The starting design was an antibody Fv modelled against the protein component of ribonuclease P from Actinomycetota.

Target sequence: MIDRCTLKSDFASISQGKRLNGRILWMMFAPDPNISNPRFAFAFNRKIGNAVYRNLLRRRVKSCLNDENMNIRTGRYLIGSRRNARSITYSQICDDMSLLLARAENV

Starting design: VH: EVQLLESGPGLVKPSQTLSLTCTVSGGSVSSSDYLWSWIRQHPGKGLEWIGYIDHSGSTDYNPSLKSRVAMSVDTSKNQFSLTLSSVTAADTAVYYCARLKNTPLKDTIWGQGTLVTVSS VL: DIQMTQSPSSLSASVGDRVTIACRASQSIYGFLNWYQQKPGKAPKLLIYAASKLQSGVPSRFSGSGSGTDFTLTISSVRPEDFATYFCQQVTPETSTFGQGTKVDIK

The two are predicted to dock like this:
């Protein structure tokens, strides 16, 4: 179960969080054991593609996160792309998310 | 006490490669808690971020410099380094190395800066 | 690229005055903003991180506010040692950009 970041306090926490880099994605993570579900937001800008592509990328990352095998520590997350992701497969996105989530456990 | 010290030639000829090293004492470049950065300041002007490197060697570069810049970490010498290729007079600046804590980006420690002049 | 625009470029103030410096981002940087003070011949010194958080050892007369694109550094009562140039820096995970600086002269 994942929720969306919507509150000013969510983004304030993210701004104080840890910066983690994957191969394709970057992630800001702010741990918070006091919330029920992990909360996510996305910072996909126009440099990575048009609105259709940005929405696709967002859906793909959400689909990865809903995989029963993902271990998602409670807290607040901001996900962005390090590069133009036009040629990147769903499998590559999920591998990168898994790497980032594993690194988040050490924060 | 953590200290950062820039080293490298103060004078570089146009078209050559500028190489700088930041030596870290009292701390470790291998720590996942920090980002390591190069920043420069042109004479009489503002600051320009060059890039970040983390403990794993992962880098982010200023897009305006990306084609000419490389950064690296040497854990055995506890150093991180900058190279900037094909320099011109526009690359004349004071070069700073810095450490930033990564939770959040705070507690900055800067080197004293080293002037690099690009002149024939 | 995210542009950071500071205003004013310079100002003069008397001891005890309230000084405000503005910084505007060309797109949302959430709260990923740092403020620095630089005195001649010295490296910059961090004052404010995460837009509004006071760095350890910095006097409480310094404060930061804002989120998204519009940010303000405030010195509530200027002291003689506050003569310096002030820079904002966006620190989003993809890139970093400094504002052009604001020189504060003490009358």
């Amino acid at each position: 179960m994942i929720d969306r970041c919507t509150l000013k306090s969510d983004f304030a926490s993210i701004s104080q969080g840890k910066r983690l880099n994957g191969r394709i994605l970057w992630m800001m993570f702010a741990p918070d054991p006091n919330i029920s579900n992990p909360r996510f937001a996305f910072a996909f800008n126009r440099k990575i593609g048009n609105a259709v592509y940005r929405n696709l990328l967002r859906r793909r990352v959400k689909s990865c996160l809903n995989d029963e095998n993902m271990n998602i520590r409670t807290g607040r997350y901001l996900i962005g792309s390090r590069r133009n992701a036009r040629s990147i497969t769903y499998s590559q996105i999920c591998d990168d998310m898994s790497l980032l989530l594993a690194r988040a456990e050490n924060v | 006490e953590v200290q950062l010290l820039e080293s490298g030639p103060g004078l570089v000829k146009p078209s050559q490669t500028l190489s700088l090293t930041c030596t870290v004492s009292g701390g470790s470049v291998s720590s996942s808690d920090y980002l390591w950065s190069w920043i420069r300041q042109h004479p009489g002007k503002g600051l320009e971020w060059i890039g970040y490197i983390d403990h794993s060697g992962s880098t982010d570069y200023n897009p305006s410099l990306k084609s000419r810049v490389a950064m690296s970490v040497d854990t055995s010498k506890n150093q991180f380094s900058l190279t900037l290729s094909s320099v011109t007079a526009a690359d004349t600046a004071v070069y700073y190395c810095a450490r930033l804590k990564n939770t959040p980006l705070k507690d900055t420690i800067w080197g004293q800066g080293t002037l690099v002049t690009v002149s024939s | 690229d995210i542009q950071m625009t500071q205003s004013p470029s310079s100002l003069s103030a008397s001891v005890g005055d309230r000084v405000t410096i503005a910084c505007r981002a060309s797109q949302s940087i959430y709260g990923f903003l740092n403020w620095y003070q630089q005195k001649p011949g010295k490296a910059p010194k961090l004052l404010i991180y995460a837009a509004s958080k006071l760095q350890s050892g910095v006097p409480s007369r310094f404060s930061g506010s804002g989120s998204g694109t519009d940010f303000t550094l405030t010195i509530s009562s200027v002291r003689p040692e506050d003569f310096a140039t002030y820079f904002c820096q966006q620190v989003t995970p993809e890139t970093s950009t400094f504002g052009q600086g604001t020189k504060v002269d003490i009358k």

All structures and outcomes described here were predicted by computation, and none was checked in an experiment. Binder residues carry H: or L: for the heavy or light chain, while target residues have no prefix. Numbering runs sequentially along each chain, without a standard antibody scheme.

The heavy chain lay against a basic part of the target. H:D33 formed a salt bridge with K18, H:D60 paired with R19 and R82, and in CDR-H3, H:N102 and H:P104 rested along Q16, K18 and R19. The light chain covered a more hydrophobic surface, with L:Y30 on F11, A43 and L78, and L:F32 on I14, S15, M28 and L78. In CDR-L3, L:P93 sat against R19, W26 and M28, while L:E94 hydrogen-bonded to W26 and N45. This design served as the first lead.

## Round 1: L:P93L

The replacement L:P93L was predicted to bind far worse than the starting design. The proline had fitted against R19, W26 and M28 and made a backbone hydrogen bond to R19. The leucine variant could not be placed reliably, so its contacts were unknown. Leucine is hydrophobic too, but it is larger and lacks the ring that restrains the backbone, which may have mattered here.

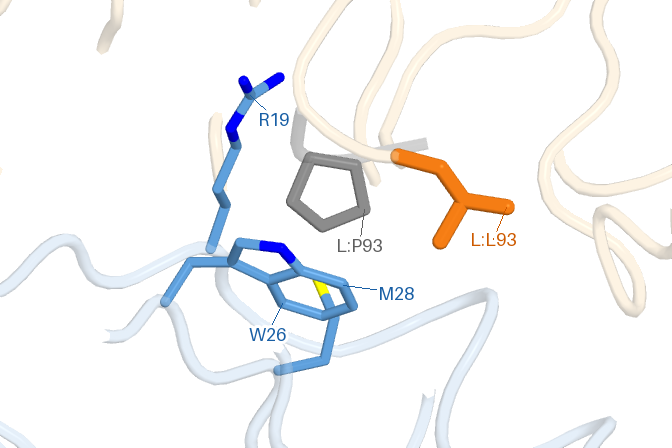
L:P93L overlaid on the earlier pose near R19, W26 and M28, with the old side chain gray, the new one orange and target residues blue. In every panel, a dashed line is a polar contact in that particular model; the discussion ignores those that don't recur across predictions.

## Round 2: L:E94P

The calculation strongly favored L:E94P, and this variant became the current lead. Proline gave up the glutamate's hydrogen bonds to W26 and N45 but still packed against W26. A backbone hydrogen bond to R19 shifted from L:P93 to L:P94, and H:N102 gained a main-chain hydrogen bond with the R19 backbone. Two consecutive prolines probably held CDR-L3 in a shape that suited this surface, outweighing the lost polar contacts.

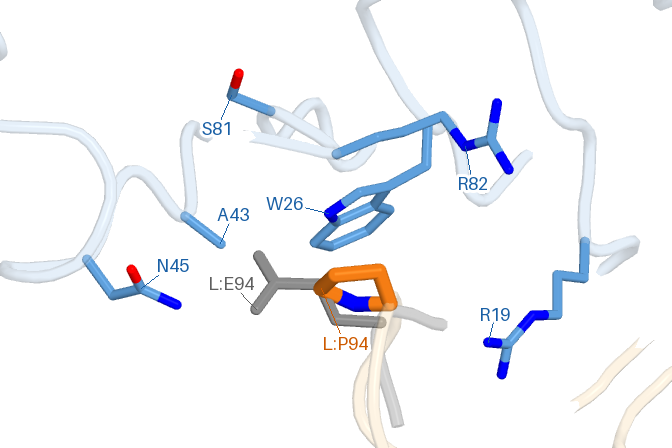
L:E94P with target residues R19, W26, N45 and R82.

## Round 3: L:P94L

With L:P94L, predicted binding was far worse than for the current lead. Leucine touched W26 and R82 but lost the backbone hydrogen bond to R19. The heavy chain also lost the H:D33 salt bridge to K18, the packing of H:Y52 on R19 and the main-chain pairing of H:N102 with R19. These distant losses suggested that the proline helped position both chains.

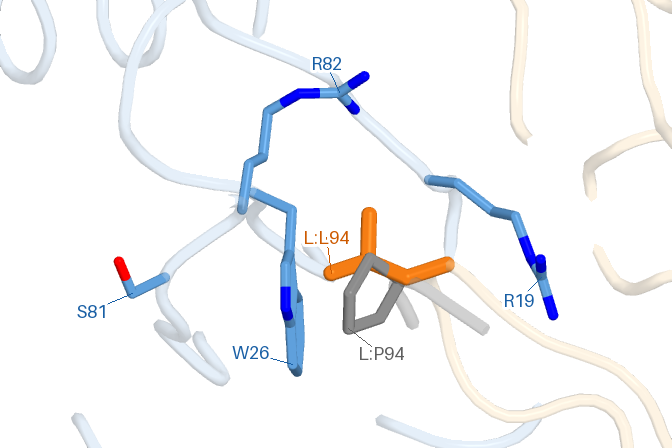
L:P94L beside R19, W26, S81 and R82 of the target.

## Round 4: L:Y30E, L:V91Y and L:P93V

Together, L:Y30E, L:V91Y and L:P93V were heavily disfavored by the calculation. In the current lead, L:Y30 lay on F11 and L78, the L:V91 backbone bonded to R19, and L:P93 met R19, W26 and M28. No dependable pose emerged for the variant. A charge on a hydrophobic patch, extra bulk near R19 or the missing proline could each have contributed.

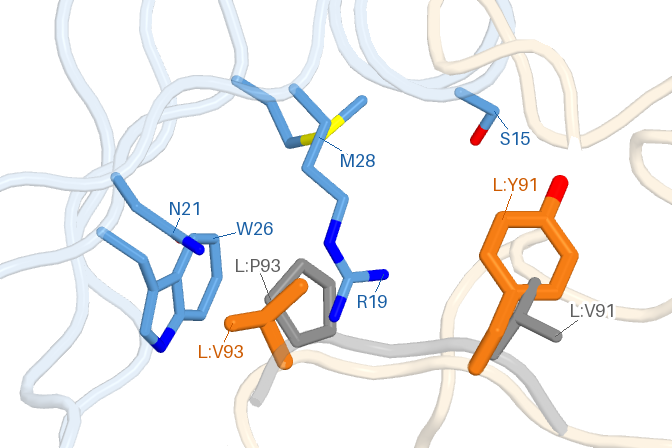
L:P93V and L:V91Y superimposed on the earlier pose, near target residues R19, W26 and M28.

## Round 5: L:Y30V

L:Y30V left predicted binding about the same and was not carried forward. Valine kept the tyrosine's contact with F11 but no longer reached L78. A smaller hydrophobic group on F11 was apparently enough at this CDR-L1 position.

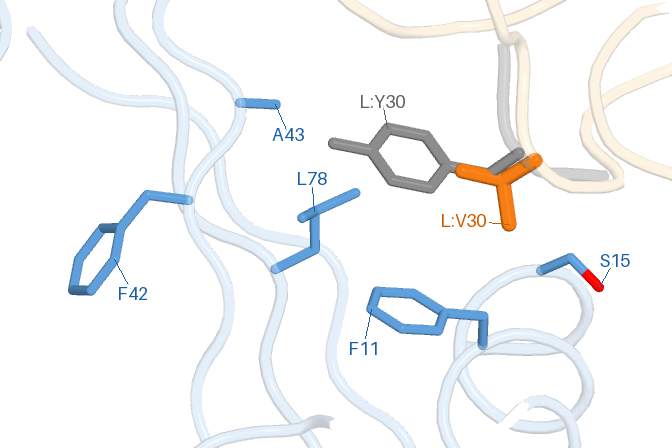
L:Y30V with the target's F11, A43 and L78.

## Round 6: H:N102D, L:K53I and L:P94E

The combination of H:N102D, L:K53I and L:P94E was predicted to bind much worse. The original residues had contacted K18 and R19 (H:N102), Q16 (L:K53), and R19 and W26 (L:P94), whereas the variant's placement was uncertain. L:P94E undid the large gain of round 2, making it a likely contributor, but this round could not reveal what the other two replacements did.

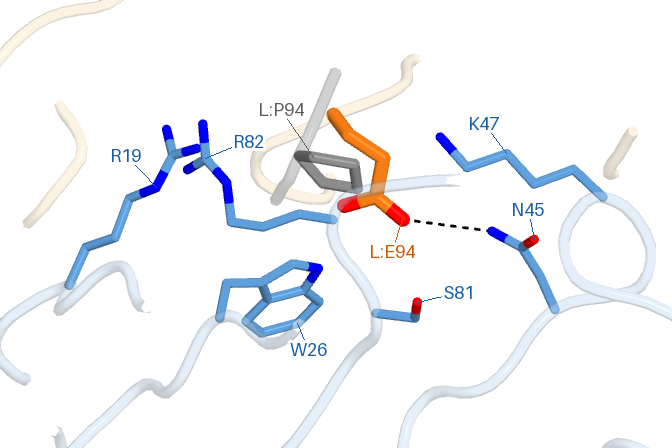
L:P94E among target residues R19, W26, N45 and K47.

## Round 7: L:P93V

On its own, L:P93V was strongly disfavored by the calculation. As with leucine, the proline's fit against R19, W26 and M28 gave way to a complex that could not be modelled with confidence. Two hydrophobic substitutes had now fared badly, pointing to a need for proline's particular shape or rigidity. This replacement alone could have accounted for the loss in round 4.

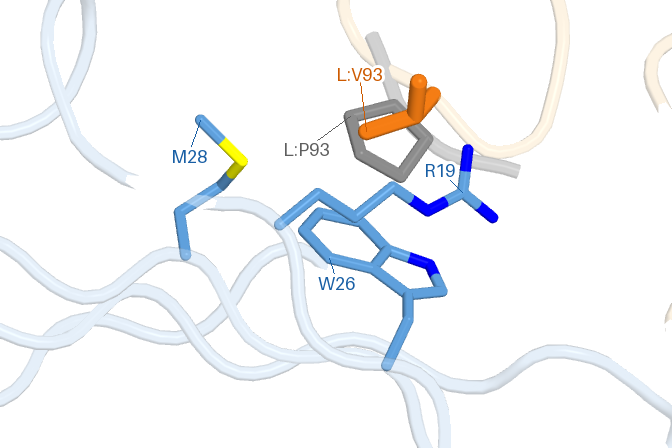
L:P93V next to the target's R19, W26 and M28.

## Round 8: H:D60N

H:D60N was predicted to bind worse than the current lead. In CDR-H2, the aspartate's salt bridge with R82 was exchanged for hydrogen bonds to N21 and R82. H:D33 also lost its salt bridge with K18, and H:L35 and H:Y52 stopped packing against R19. Asparagine is close to aspartate in size but neutral, so the negative charge was probably what mattered.

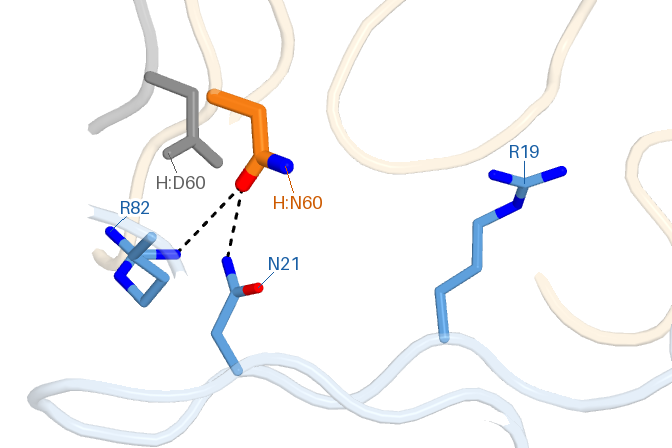
H:D60N with target residues R19, N21 and R82.

## Round 9: H:T59P

The calculation was roughly indifferent to H:T59P, and the current lead stayed. Threonine and proline both hydrogen-bonded to R82 through the backbone, which may explain why the side chain mattered little. Elsewhere, H:N102 lost a hydrogen bond to the R19 backbone without evident cost.

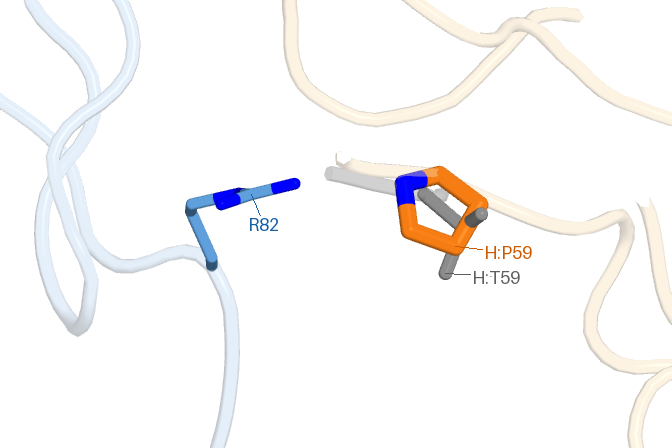
H:T59P beside R82 of the target.

## Round 10: H:D60Y, H:N102A and L:P94T

A variant carrying H:D60Y, H:N102A and L:P94T was predicted to bind far worse. It removed the charge that paired with R82, shortened the side chain lying on K18 and replaced the proline against W26. No trustworthy pose showed what took the place of those contacts. Earlier rounds cast suspicion on the loss of H:D60 and L:P94, though the effects could not be separated.

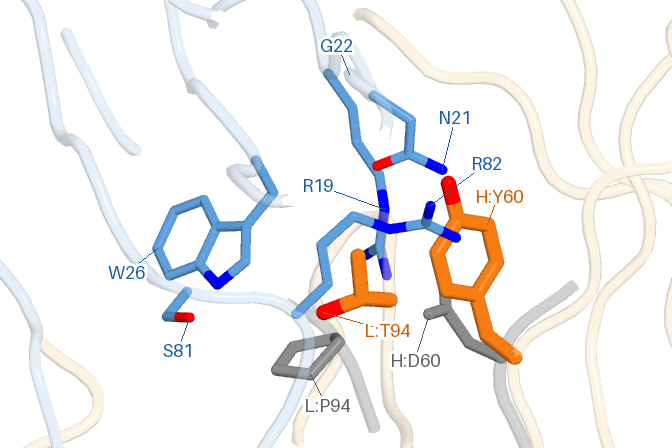
L:P94T and H:D60Y laid over the earlier pose, with target residues R19, N21, W26 and R82.

## Round 11: H:N102R

Predicted binding fell sharply with H:N102R. Arginine preserved the hydrogen bonds to the R19 backbone but no longer packed against K18, and the salt bridge between H:D33 and K18 disappeared. A long, positive side chain next to K18 and R19 plausibly brought repulsion or crowding that the hydrogen bonds could not offset.

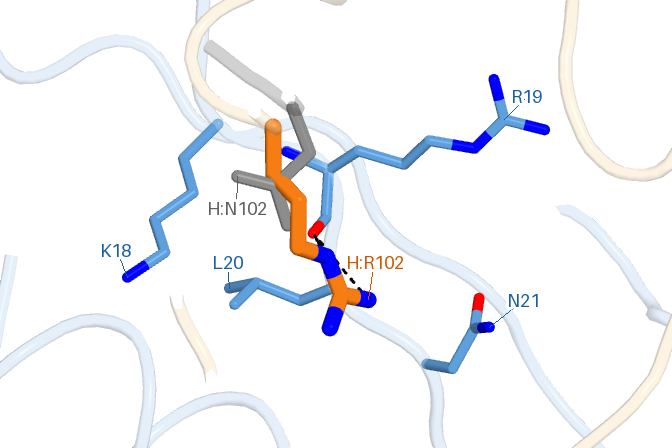
H:N102R along target residues K18, R19, L20 and N21.

## Round 12: L:K53I

L:K53I was predicted to bind better and was adopted into the current lead. Like lysine, isoleucine rested on Q16 from CDR-L2, so the contact changes lay elsewhere. H:D60 gained a salt bridge with R19, H:T103 a hydrogen bond to the G17 backbone, and H:L105 a contact with M28. Meanwhile, R19 lost its packing with H:Y52 and hydrogen bonds with the H:N102 side chain and L:V91 backbone.

Removing a positive charge near a basic surface may have let the Fv settle more favorably. The same replacement had been present in round 6, a reminder that a poor combination can hide a useful change.

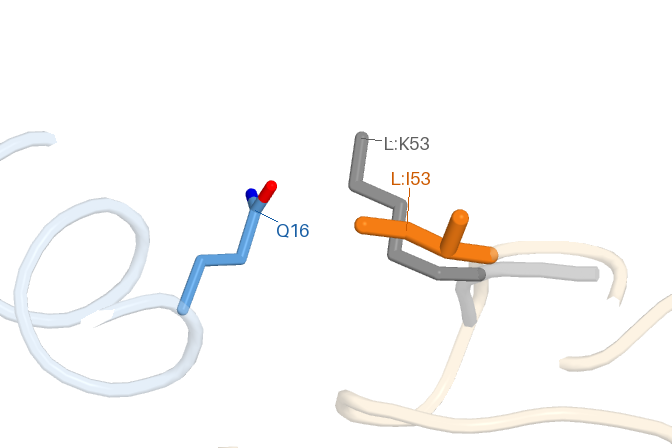
L:K53I against the target's Q16.

## Round 13: L:Y30F

L:Y30F made no appreciable difference to predicted binding, so tyrosine was retained. Phenylalanine covered F11, A43 and L78 just as tyrosine did in the current lead. The hydroxyl therefore seemed dispensable, consistent with the mainly hydrophobic role suggested by valine.

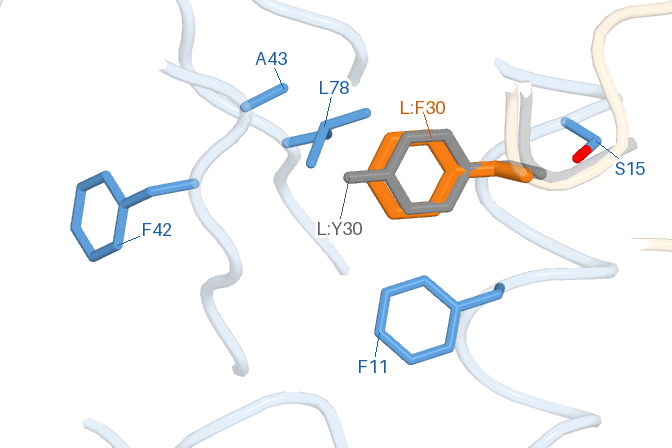
L:Y30F near F11, A43 and L78 of the target.

## Round 14: H:S56E, H:N102V and H:P104A

The calculation favored H:S56E, H:N102V and H:P104A together, and all three entered the current lead. H:S56 had made no consistent contact, whereas glutamate reached R103 to form a salt bridge. H:V102 kept the packing on K18 and the main-chain bond with R19. H:A104 stayed on Q16 and added a main-chain hydrogen bond with G17, perhaps because alanine has the backbone NH that proline lacks.

In exchange, H:T103 lost its bond to G17 and its packing on K18, and L:G31 lost its backbone bond to S15. No replacement was tested alone, so the gain belonged to the set.

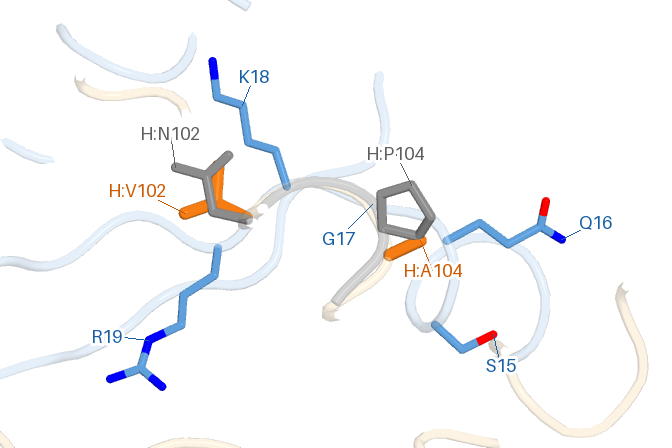
H:N102V and H:P104A along the target stretch from S15 to R19.

## Round 15: H:E56D, H:T103I and H:A104D

Much worse binding was predicted for H:E56D, H:T103I and H:A104D. Beforehand, H:E56 had paired with R103, H:T103 had only grazed Q16, G17 and K18, and H:A104 had engaged Q16 and G17. The variant had no well-defined pose to explain the loss. A shorter reach toward R103, or added bulk and charge close to the target backbone, remained possible causes.

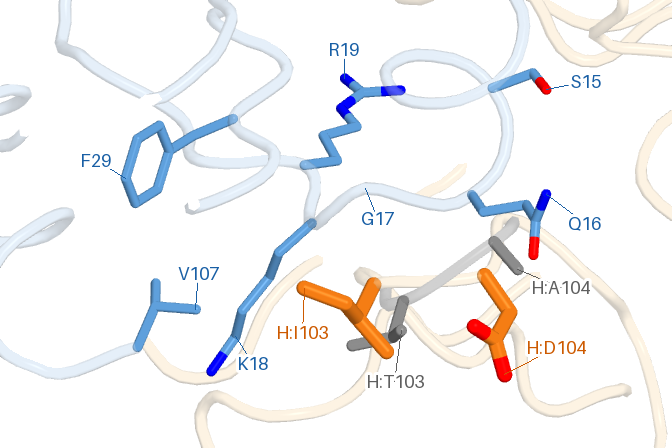
H:T103I and H:A104D mapped onto the earlier pose, beside target residues Q16, G17 and K18.

## Round 16: H:A104N

H:A104N was predicted to bind about as well as the current lead, which kept its alanine. Asparagine maintained both the Q16 contact and the main-chain bond with G17, and L:G31 regained its bond to S15. The position evidently had room for a somewhat larger neutral residue, making size at this site an unlikely explanation for round 15.

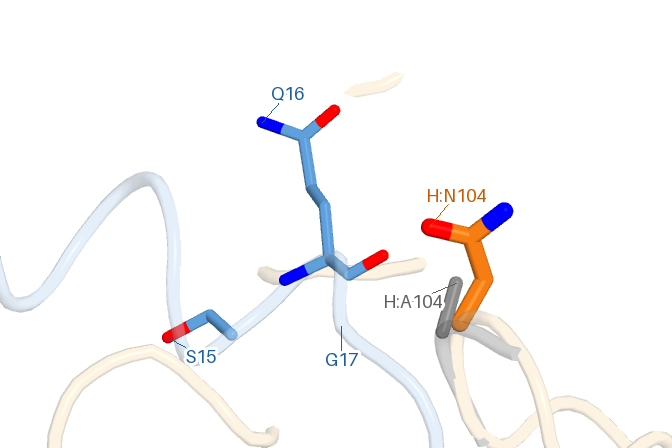
H:A104N with the target's S15, Q16 and G17.

## Round 17: H:D33T, L:G31S and L:F32K

The set of H:D33T, L:G31S and L:F32K was disfavored by a wide margin in the calculation. H:D33 had supplied the salt bridge to K18, L:G31 had just brushed S15, and L:F32 had covered I14, S15, M28 and L78. The new contacts could not be assigned reliably. Removing an acid and putting lysine on a hydrophobic patch were both plausible costs, but neither was isolated.

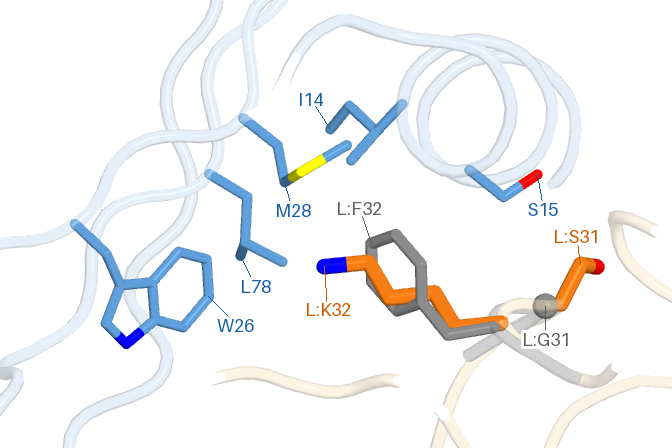
L:F32K and L:G31S overlaid on the earlier pose, near target residues I14, S15, M28 and L78.

## The resulting design and what the target favored

The best design overall was the lead from round 14, predicted to bind far better than the start and modelled with a confident interface. It carried L:E94P, L:K53I, H:S56E, H:N102V and H:P104A.

Final design: VH: EVQLLESGPGLVKPSQTLSLTCTVSGGSVSSSDYLWSWIRQHPGKGLEWIGYIDHEGSTDYNPSLKSRVAMSVDTSKNQFSLTLSSVTAADTAVYYCARLKVTALKDTIWGQGTLVTVSS VL: DIQMTQSPSSLSASVGDRVTIACRASQSIYGFLNWYQQKPGKAPKLLIYAASILQSGVPSRFSGSGSGTDFTLTISSVRPEDFATYFCQQVTPPTSTFGQGTKVDIK

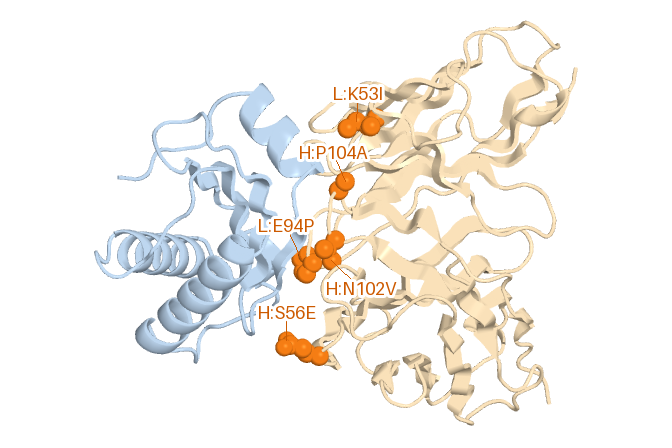
The whole final complex, with the target pale blue, the binder pale orange and side chains that differ from the start shown as orange spheres.

The predictions most clearly favored prolines at L:93 and L:94, set against R19, W26 and M28. Every alternative tried at either position did much worse. Nearby, the aromatic L:F32 covered the hydrophobic patch around I14, M28 and L78, although it was never varied alone, and L:30 accepted tyrosine, phenylalanine or valine against F11. At L:53, isoleucine was preferred to lysine beside Q16.

On the heavy chain, the favored design met basic residues with acids: H:D33 for K18, H:E56 for R103, and H:D60 for R19 and R82, the last having the most direct support. CDR-H3 bonded backbone to backbone with R19 and G17, using compact neutral residues, valine or asparagine at H:102 and alanine or asparagine at H:104.

The predictions argued against replacing either CDR-L3 proline, neutralizing H:D60 or placing arginine at H:102 next to K18. With less certainty, since the evidence came only from combined replacements, they also argued against charged side chains on the hydrophobic patch beneath CDR-L1.